# Substitutions in an antibody Fv modelled against a Kangiella Fis-family protein

A tryptophan on a β-strand is the landmark of this site on a putative Fis-family transcriptional regulator from Kangiella. Beside the strand lie a helix and a loop with acidic side chains. The target sequence may represent a single domain of the protein. All structures and binding effects described here are computed, not measured.

Target: MTKTDKKTEKLIVKTLTDACHVLTDSVEGFEWLTHFVDYDAFPQSLEIVCIFDTEDSLSKALQEHQDSFIGSVISDKLQSINVPLKNHAKQINFDSEEACEKEHKGNWARRFLSQ

Starting Fv: VH: EVQLVQSGAEVKKPGASVKVSCKASGYYSGGGFIYWVRQAPGQGLEWIGEINLQYIITNFNEKFKSRATLTVDTSTSTAYLELSSLRSEDTAVYYCARGNHFAYWGQGTLVTVSS VL: DIQMTQSPSSLSASVGDRVTITCKASQNVSNNIAWFQQKPGKAPKGLIRSATTLLSGVPSRFSGSGSGTDFTLTISSLQPEDFATYYCQQHRNGGTTFGQGTKVEIK

Here is the predicted structure of the unmutated complex.
């Protein structure tokens, strides 16, 4: 990573930490989020993964269109640091602790590497 | 199922520091929050702070911010609370907890501060 | 910061009684309330999250209600194992506050 990439990474981490706090307050079942990025293909490569506690809470959130709300919170905060998300549907993904437990025995490193 | 095992009881003198450990069962490579709470004898629960696993970002109760340090060793799946400049009123059982809304708790660590 | 006030601070009840514990927040916390049970010498145990959602393995006699500033934990038919202290908790915007606790004693 370049010096500029390290600075951008730090801003993204701070910004997504703030987004995580808003979302845990506002969205039932929301547990945490993380991101992945290849700075050689930035910002299109930026992916945010939002983790719910259960499949039921995730399904309820999607039925209530909270994916649009989650997308707007994350996109607005990233825009404030000049990191636009041009394709929310592709760049913001959802998963659950329950699914990870069932399919990967709770091992998120393994789950994130599998597609 | 998450299990949290904490280090044993400690006796300290005023002005010393204490470091309490909280080991999670299994392998964790994802995210989420570890919370720290204490309970003085005969008293209620008092939040100390939290640390997220995906970014290692901390948030503290202002009462403890100048004296508390939260760290994580991912290689051993162990979180640490260090509290410095101990006083007699810091005598308490110290707990770690995990999951949004503090779903899982460690067994507690009694720290006694006396001259 | 947000203050959480529980009522009553203690109560005595008989097995089979309906027990109600209330919790007031000093400002609107939406549904960001959890309830905990603590027995002497033990760590707290979660009962309810998000004001009304019963945690796995918690008996159905426990229920939570309320939103905004006023919240209630109800035990529909008190059992001998329910002798404990109960805490409400708000967790909002990276901060956490507990109520002072309600001790439930068997009459």
């Amino acid at each position: 990573m370049t010096k500029t990439d390290k600075k951008t990474e730090k801003l993204i981490v701070k910004t997504l930490t703030d987004a995580c706090h808003v979302l845990t307050d506002s969205v039932e079942g929301f547990e945490w989020l993380t991101h992945f990025v290849d700075y050689d293909a930035f910002p299109q490569s930026l992916e945010i993964v939002c983790i719910f506690d259960t499949e039921d809470s995730l399904s309820k959130a999607l039925q209530e269109h909270q994916d649009s709300f989650i997308g707007s919170v994350i996109s607005d905060k990233l825009q404030s640091i000049n990191v636009p998300l041009k394709n929310h549907a592709k760049q913001i993904n959802f998963d659950s602790e329950e699914a990870c437990e069932k399919e990967h025995k709770g091992n998120w490193a393994r789950r994130f590497l599998s597609q | 199922e998450v299990q949290l095992v904490q280090s044993g009881a400690e006796v300290k003198k005023p002005g010393a520091s204490v470091k309490v450990s909280c080991k999670a069962s299994g392998y964790y490579s994802g995210g989420g929050f570890i919370y720290w709470v204490r309970q003085a004898p005969g008293q209620g629960l008092e939040w100390i702070g939290e640390i997220n696993l995906q970014y290692i970002i901390t948030n503290f109760n202002e009462k403890f911010k100048s004296r508390a340090t939260l760290t994580v060793d991912t290689s051993t799946s162990t979180a640490y609370l260090e509290l410095s400049s101990l006083r007699s009123e810091d005598t308490a059982v110290y707990y770690c907890a995990r999951g949004n809304h503090f779903a899982y708790w460690g067994q507690g660590t009694l720290v006694t501060v006396s001259s | 910061d947000i203050q959480m006030t529980q009522s009553p601070s203690s109560l005595s009840a008989s097995v089979g009684d309906r027990v109600t514990i209330t919790c007031k927040a000093s400002q609107n916390v939406s549904n960001n309330i959890a309830w905990f049970q603590q027995k002497p010498g033990k760590a707290p145990k979660g009962l309810i999250r998000s004001a009304t959602t019963l945690l796995s393995g918690v008996p159905s006699r426990f229920s939570g209600s309320g939103s905004g500033t006023d919240f209630t934990l109800t035990i529909s038919s008190l059992q001998p194992e329910d002798f404990a202290t109960y805490y409400c908790q708000q967790h909002r915007n990276g901060g956490t506050t507990f109520g002072q606790g309600t001790k439930v004693e068997i009459k």

Numbering is sequential along each chain. Antibody residues are labelled heavy or light, and unlabelled residues belong to the target. Each round modifies the reference, the best design up to that point.

## CDR-H2 and CDR-H1 along the strand

In round 1, heavy Y55R + light S50R is expected to reduce affinity greatly. Heavy Tyr55, in CDR-H2, rests against Val13 and His35 and hydrogen-bonds to the His35 backbone and side chain. Light Ser50, in CDR-L2, has no persistent contact. The variant cannot be placed reliably, so loss of the tyrosine is only a plausible cause.

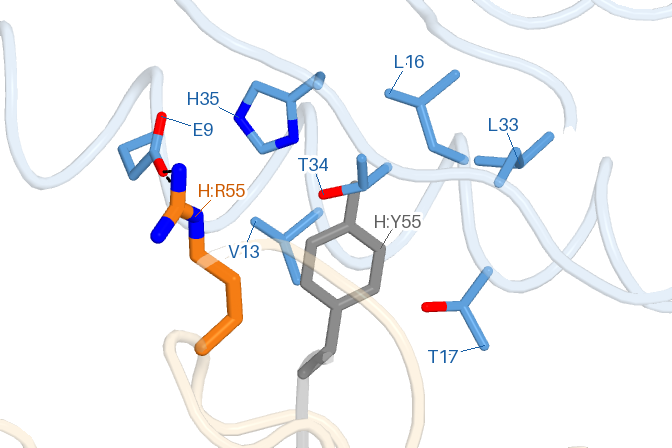
Heavy Y55R near Val13 and His35, with the old side chain gray, the new one orange and target residues blue. Only one of the repeated predictions is pictured each time, with dashes for its possible hydrogen bonds; a bond that most other predictions lack is treated as absent in the text.

Round 2, heavy N52F + Q54N, comes out ahead in the prediction and becomes the reference. Heavy Asn52 only grazes Thr17, whereas phenylalanine lies against Thr17, Cys20 and Trp32, probably burying nonpolar surface between helix and strand. The shorter heavy Asn54 keeps the Trp32 contact and the hydrogen bond to the Leu33 backbone. Neither substitution is tested alone.

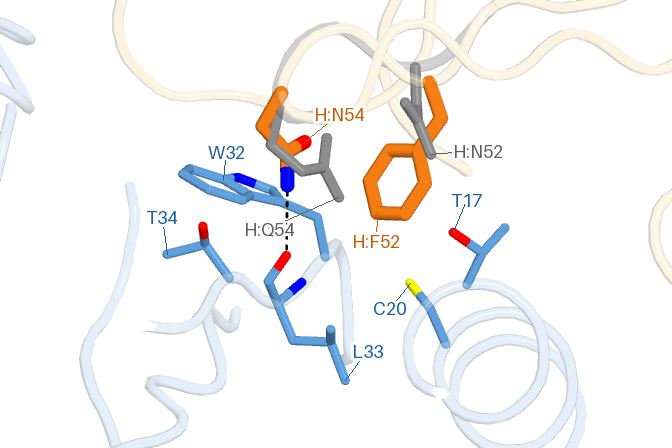
Heavy N52F + Q54N with Thr17, Cys20, Trp32 and Leu33.

With heavy Y55I + light N32H in round 3, predicted affinity is much lower, and no dependable binding mode emerges. Isoleucine cannot reproduce the tyrosine's side-chain hydrogen bonding at His35. Light Asn32, in CDR-L1, bonds to the Asp25 backbone in the reference, so either replacement could be responsible.

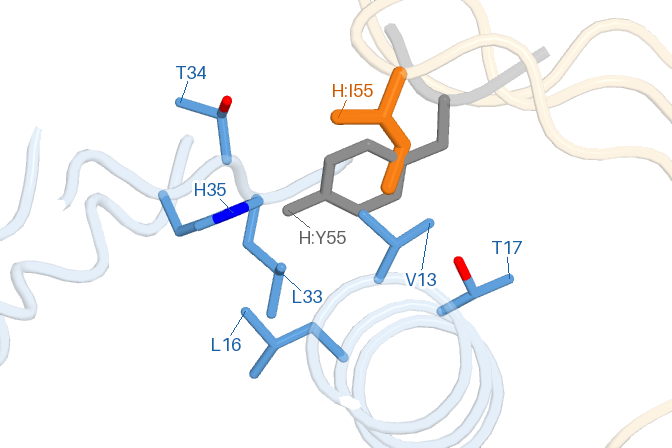
Heavy Y55I beside Val13, Leu16 and His35.

Round 4, heavy S29V + G32K in CDR-H1, comes out far behind in the prediction. Valine gives up the serine's marginal contacts around Trp108. Lysine reaches Trp32, but heavy Phe52 loses that ring, and backbone hydrogen bonds to Glu31 and Asp25 disappear. The added bulk may displace better contacts.

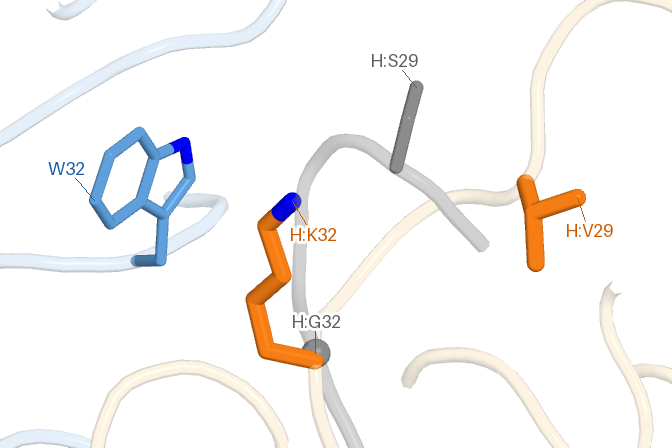
Heavy S29V + G32K near Trp32, with the old binder laid onto the new pose.

## CDR-H3, the light chain and the rim of the site

Predicted affinity is higher in round 5 with heavy N100R + light R92Y, and both are carried forward. In CDR-H3, heavy Asn100 hydrogen-bonds to the Phe30 backbone. Arginine trades this for hydrogen bonds to Thr24 and a salt bridge with Asp25, while its backbone still bonds to Glu31. In CDR-L3, light Tyr92 lies against Asp25, as the arginine it replaces did. A long cation suits this acidic patch, although the gain belongs to the pair.

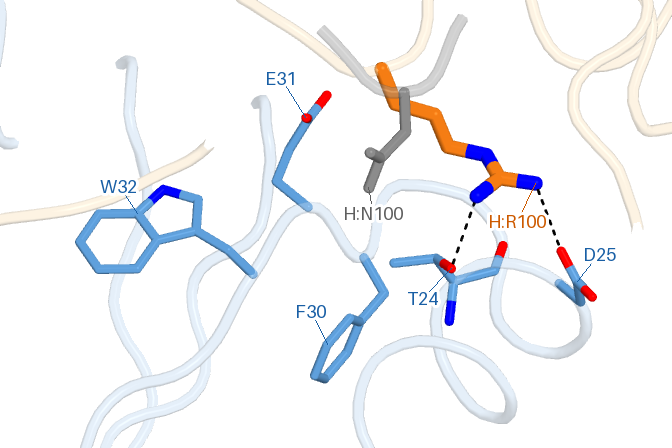
Heavy N100R among Thr24, Asp25, Phe30 and Glu31.

Round 6, light S50G + T53F, is expected to reduce affinity. In the reference, light Ser50 contacts Glu28 and light Thr53 hydrogen-bonds to it. Glycine and phenylalanine merely brush that residue, suggesting that its carboxylate prefers hydroxyl partners in CDR-L2.

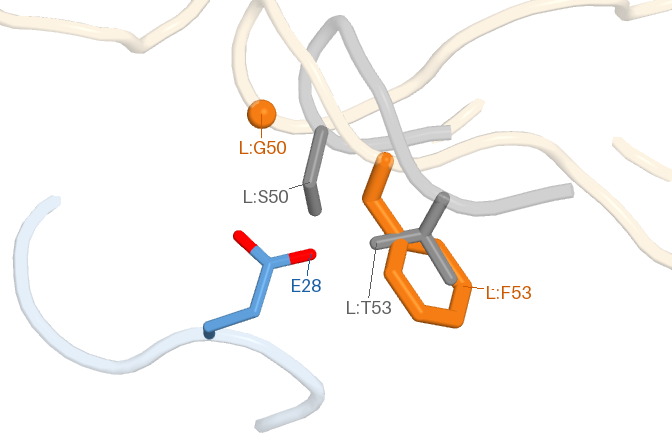
Light S50G + T53F next to Glu28.

For heavy Y55W + light N32Y in round 7, predicted affinity is far lower. Tryptophan touches Val13, Leu16, Thr34 and His35 but lacks the hydrogen bonds to His35, and light Tyr32 loses the bond to Asp25. The antibody shifts, separating heavy Arg100 from Thr24. New polar contacts at His21, Asp25 and Glu28 apparently do not compensate.

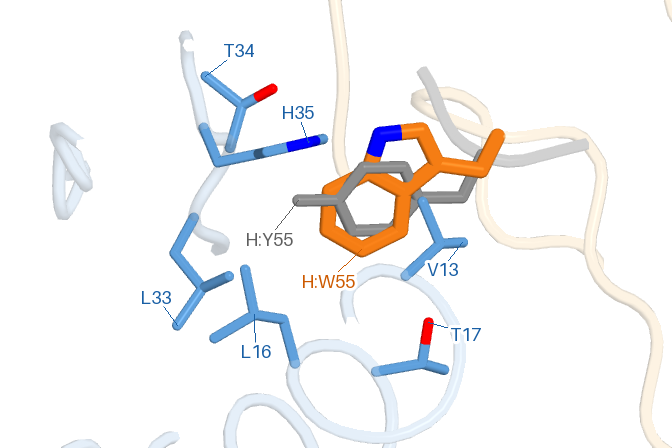
Heavy Y55W with Val13, Leu16, Thr34 and His35.

Round 8, heavy A103R + light H91Q, is expected to enhance affinity and gives the new reference. Heavy position 103, in CDR-H3, has no lasting target contact before or after. Light position 91, in CDR-L3, stays at the fringe of Asp25, and light Ser50 loses some contact with Glu28. The contacts do not explain the gain.

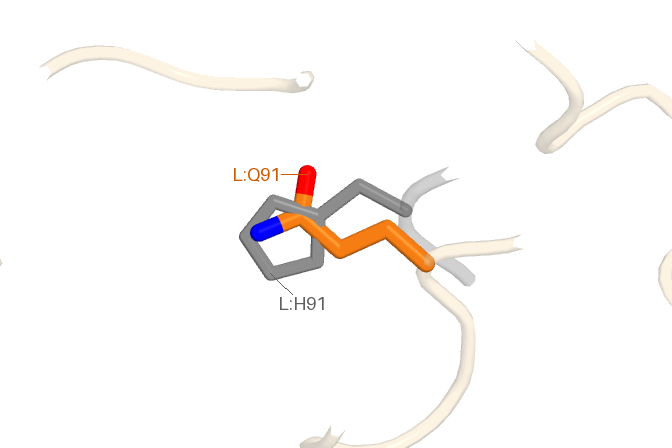
Light H91Q, with no target residue close enough to be drawn.

Heavy Y55N + light R49N, in round 9, falls far behind in the prediction and yields no trustworthy placement. Asparagine can hydrogen-bond but lacks the tyrosine's reach and ring. The other substitution removes a framework arginine that forms salt bridges with Glu28 and Asp53. Either loss could matter.

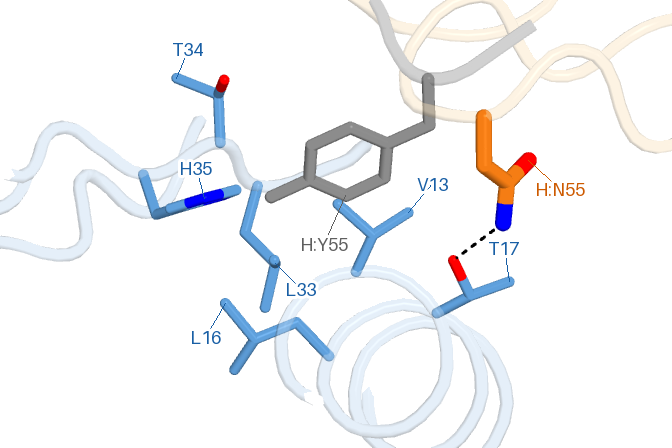
Heavy Y55N facing Val13 and His35.

## The heavy-chain loops around Trp32 and Glu97

Round 10, heavy Y27R + G31L, leaves predicted affinity about the same, and the reference stands. In CDR-H1, heavy position 27 moves its contact from Gly106 to Lys105, and leucine settles against Trp32 and Trp108. This added burial may be offset as heavy Asn54 loses its bond to Leu33 and heavy Arg98 its salt bridge with Glu97.

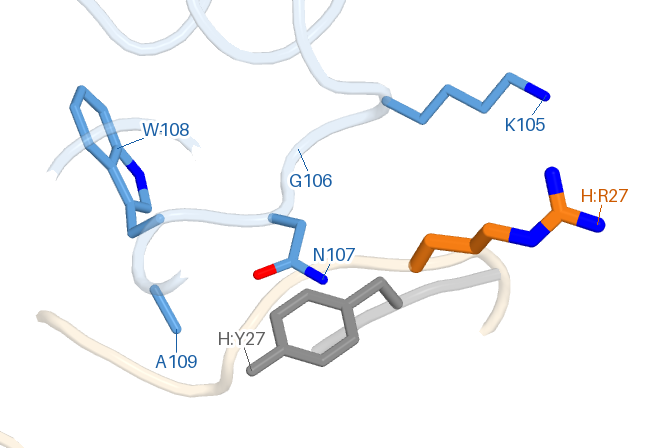
Heavy Y27R near Lys105 and Gly106.

In round 11, heavy G32P + light N32K is expected to reduce affinity sharply. The complex is too uncertain for new contacts to be read. Proline may constrain CDR-H1 beside Trp32, while lysine, despite a charge that complements Asp25, may not reproduce the asparagine's short-range backbone bond.

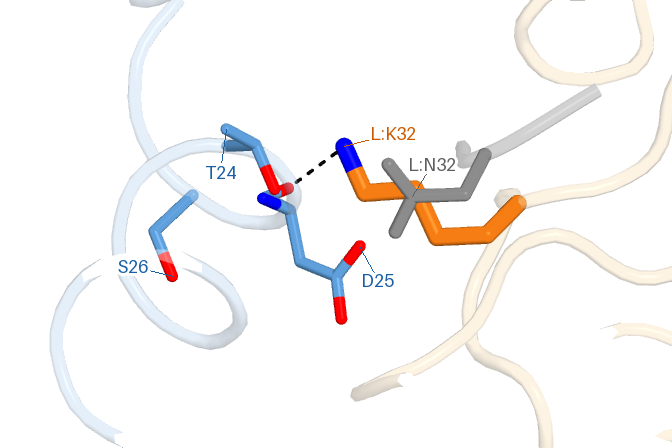
Light N32K beside Thr24, Asp25 and Ser26.

Round 12, heavy G99R + light Y92N, comes out roughly level in the prediction and is not kept. Where glycine only skims Glu31, arginine contacts it and forms salt bridges with Asp53 and Glu97. However, neighbouring heavy Arg98 loses Glu97, and light Asn92 largely withdraws from Asp25. The new charge seems partly to take over an existing role.

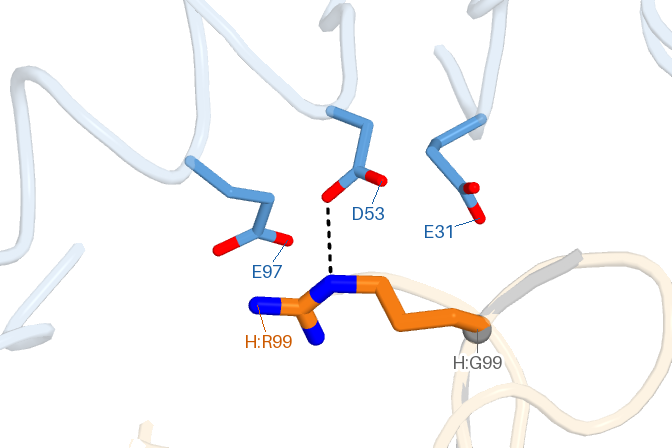
Heavy G99R with Glu31, Asp53 and Glu97.

## The strand face and the Asp25–Glu28 patch

Predicted affinity is much lower for heavy N54W + light R49H in round 13. Tryptophan reaches Phe112 and keeps a hydrogen bond to Thr34, but forfeits the asparagine's bond to the Leu33 backbone. Histidine loses the arginine's salt bridges with Glu28 and Asp53. Heavy Phe33 also leaves Trp32, so the disturbance extends beyond the substituted positions.

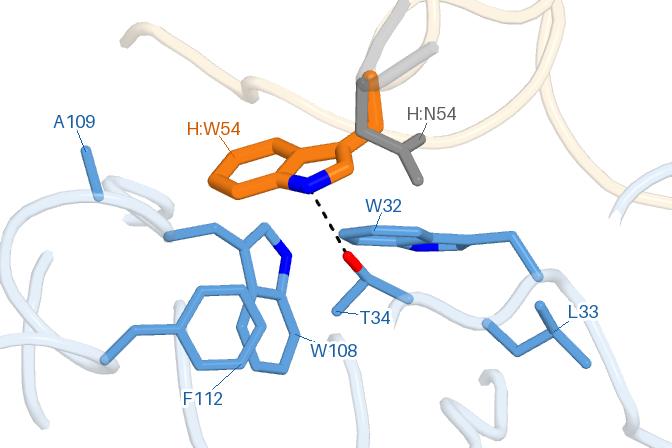
Heavy N54W among Trp32, Leu33, Thr34 and Phe112.

Round 14, heavy G32E + light S50D, finishes far behind in the prediction, without a credible bound arrangement. Aspartate replaces a serine that now hydrogen-bonds to Glu28, which would bring like charges together. Glutamate adds bulk and charge where glycine sits near Trp32. Both explanations remain tentative.

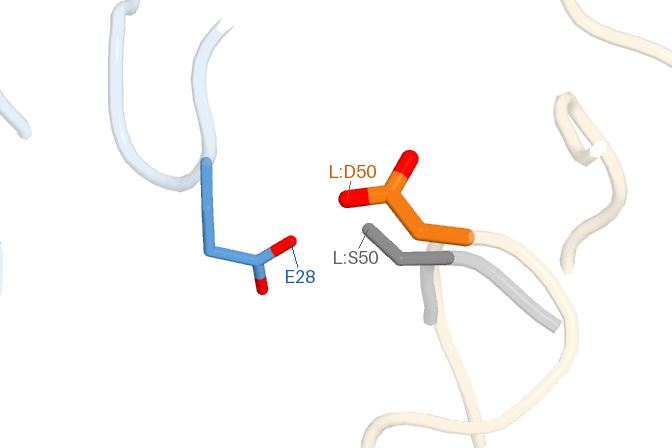
Light S50D near Glu28, with the variant laid onto the earlier design's pose.

Heavy F33L + light N32E, in round 15, is expected to reduce affinity greatly. In CDR-H1, heavy Phe33 spans Cys20, His21 and Trp32, whereas leucine retains only His21. Glutamate replaces the hydrogen bond to Asp25 with a probably repulsive approach, and heavy Arg100 loses its bonds to Thr24. A new salt bridge from heavy Arg103 to Asp53 does not appear to make up the difference.

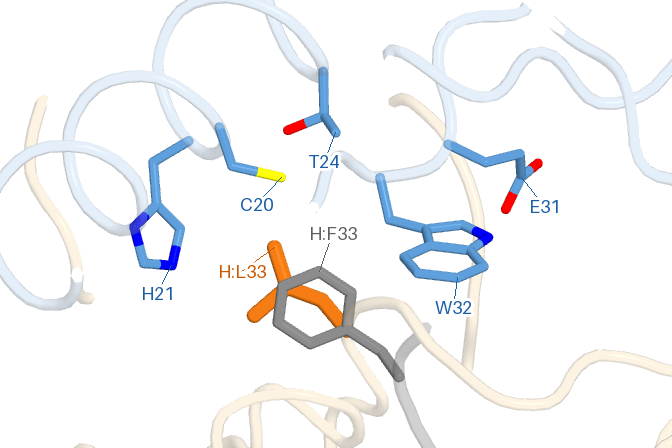
Heavy F33L with Cys20, His21 and Trp32.

In round 16, heavy F33Y + Y55V gives far lower predicted affinity. Heavy Tyr33 keeps only Cys20, perhaps because its hydroxyl is poorly accommodated. Valine touches Val13 but loses His35 entirely, and heavy Ile57 parts from Val13.

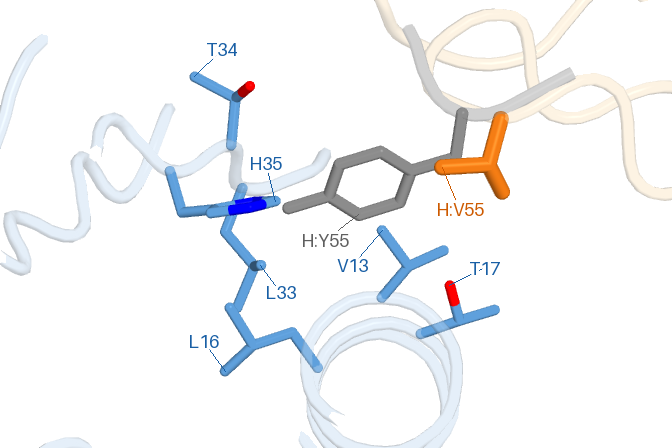
Heavy Y55V near Val13 and His35.

## The resulting interface

The best design is the round 8 reference, carrying heavy N52F + Q54N + N100R + A103R and light H91Q + R92Y. Its interface is modelled with confidence, and its predicted affinity is much higher than that of the starting Fv.

Final Fv: VH: EVQLVQSGAEVKKPGASVKVSCKASGYYSGGGFIYWVRQAPGQGLEWIGEIFLNYIITNFNEKFKSRATLTVDTSTSTAYLELSSLRSEDTAVYYCARGRHFRYWGQGTLVTVSS VL: DIQMTQSPSSLSASVGDRVTITCKASQNVSNNIAWFQQKPGKAPKGLIRSATTLLSGVPSRFSGSGSGTDFTLTISSLQPEDFATYYCQQQYNGGTTFGQGTKVEIK

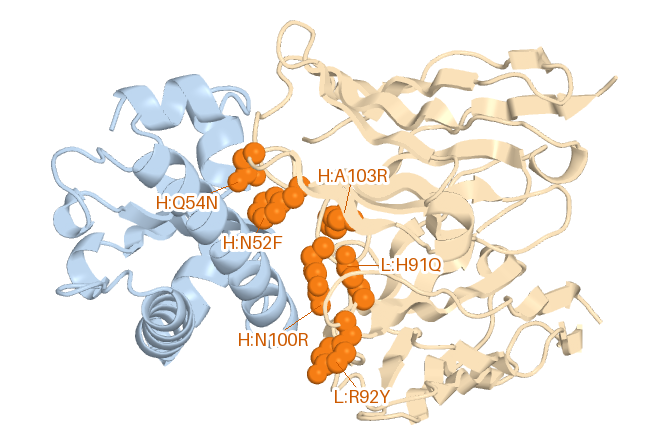
The final complex, with the target pale blue, the binder pale orange and side chains that differ from the start as orange spheres.

Because substitutions come in pairs, preferences at single positions are inferences. The predictions favor phenylalanines at heavy 33 and 52, covering Cys20 and Trp32, and a compact amide at heavy 54 for the Leu33 backbone. At heavy 55 they favor tyrosine, which combines contact with Val13 and hydrogen bonding to His35. Every variant replacing it falls far behind in the prediction, as does every variant replacing heavy Gly32 or light Asn32.

On the acidic side, the predictions favor arginines at heavy 100 for Thr24 and Asp25, at heavy 98 for Glu97, and at light 49 for Glu28 and Asp53. Small neutral hydrogen-bonding side chains suit light 32, 50 and 53. They disfavor carboxylates facing Asp25 or Glu28, anything larger than glycine at heavy 32, and bulkier rings that gain surface at the cost of hydrogen bonds to the target's backbone.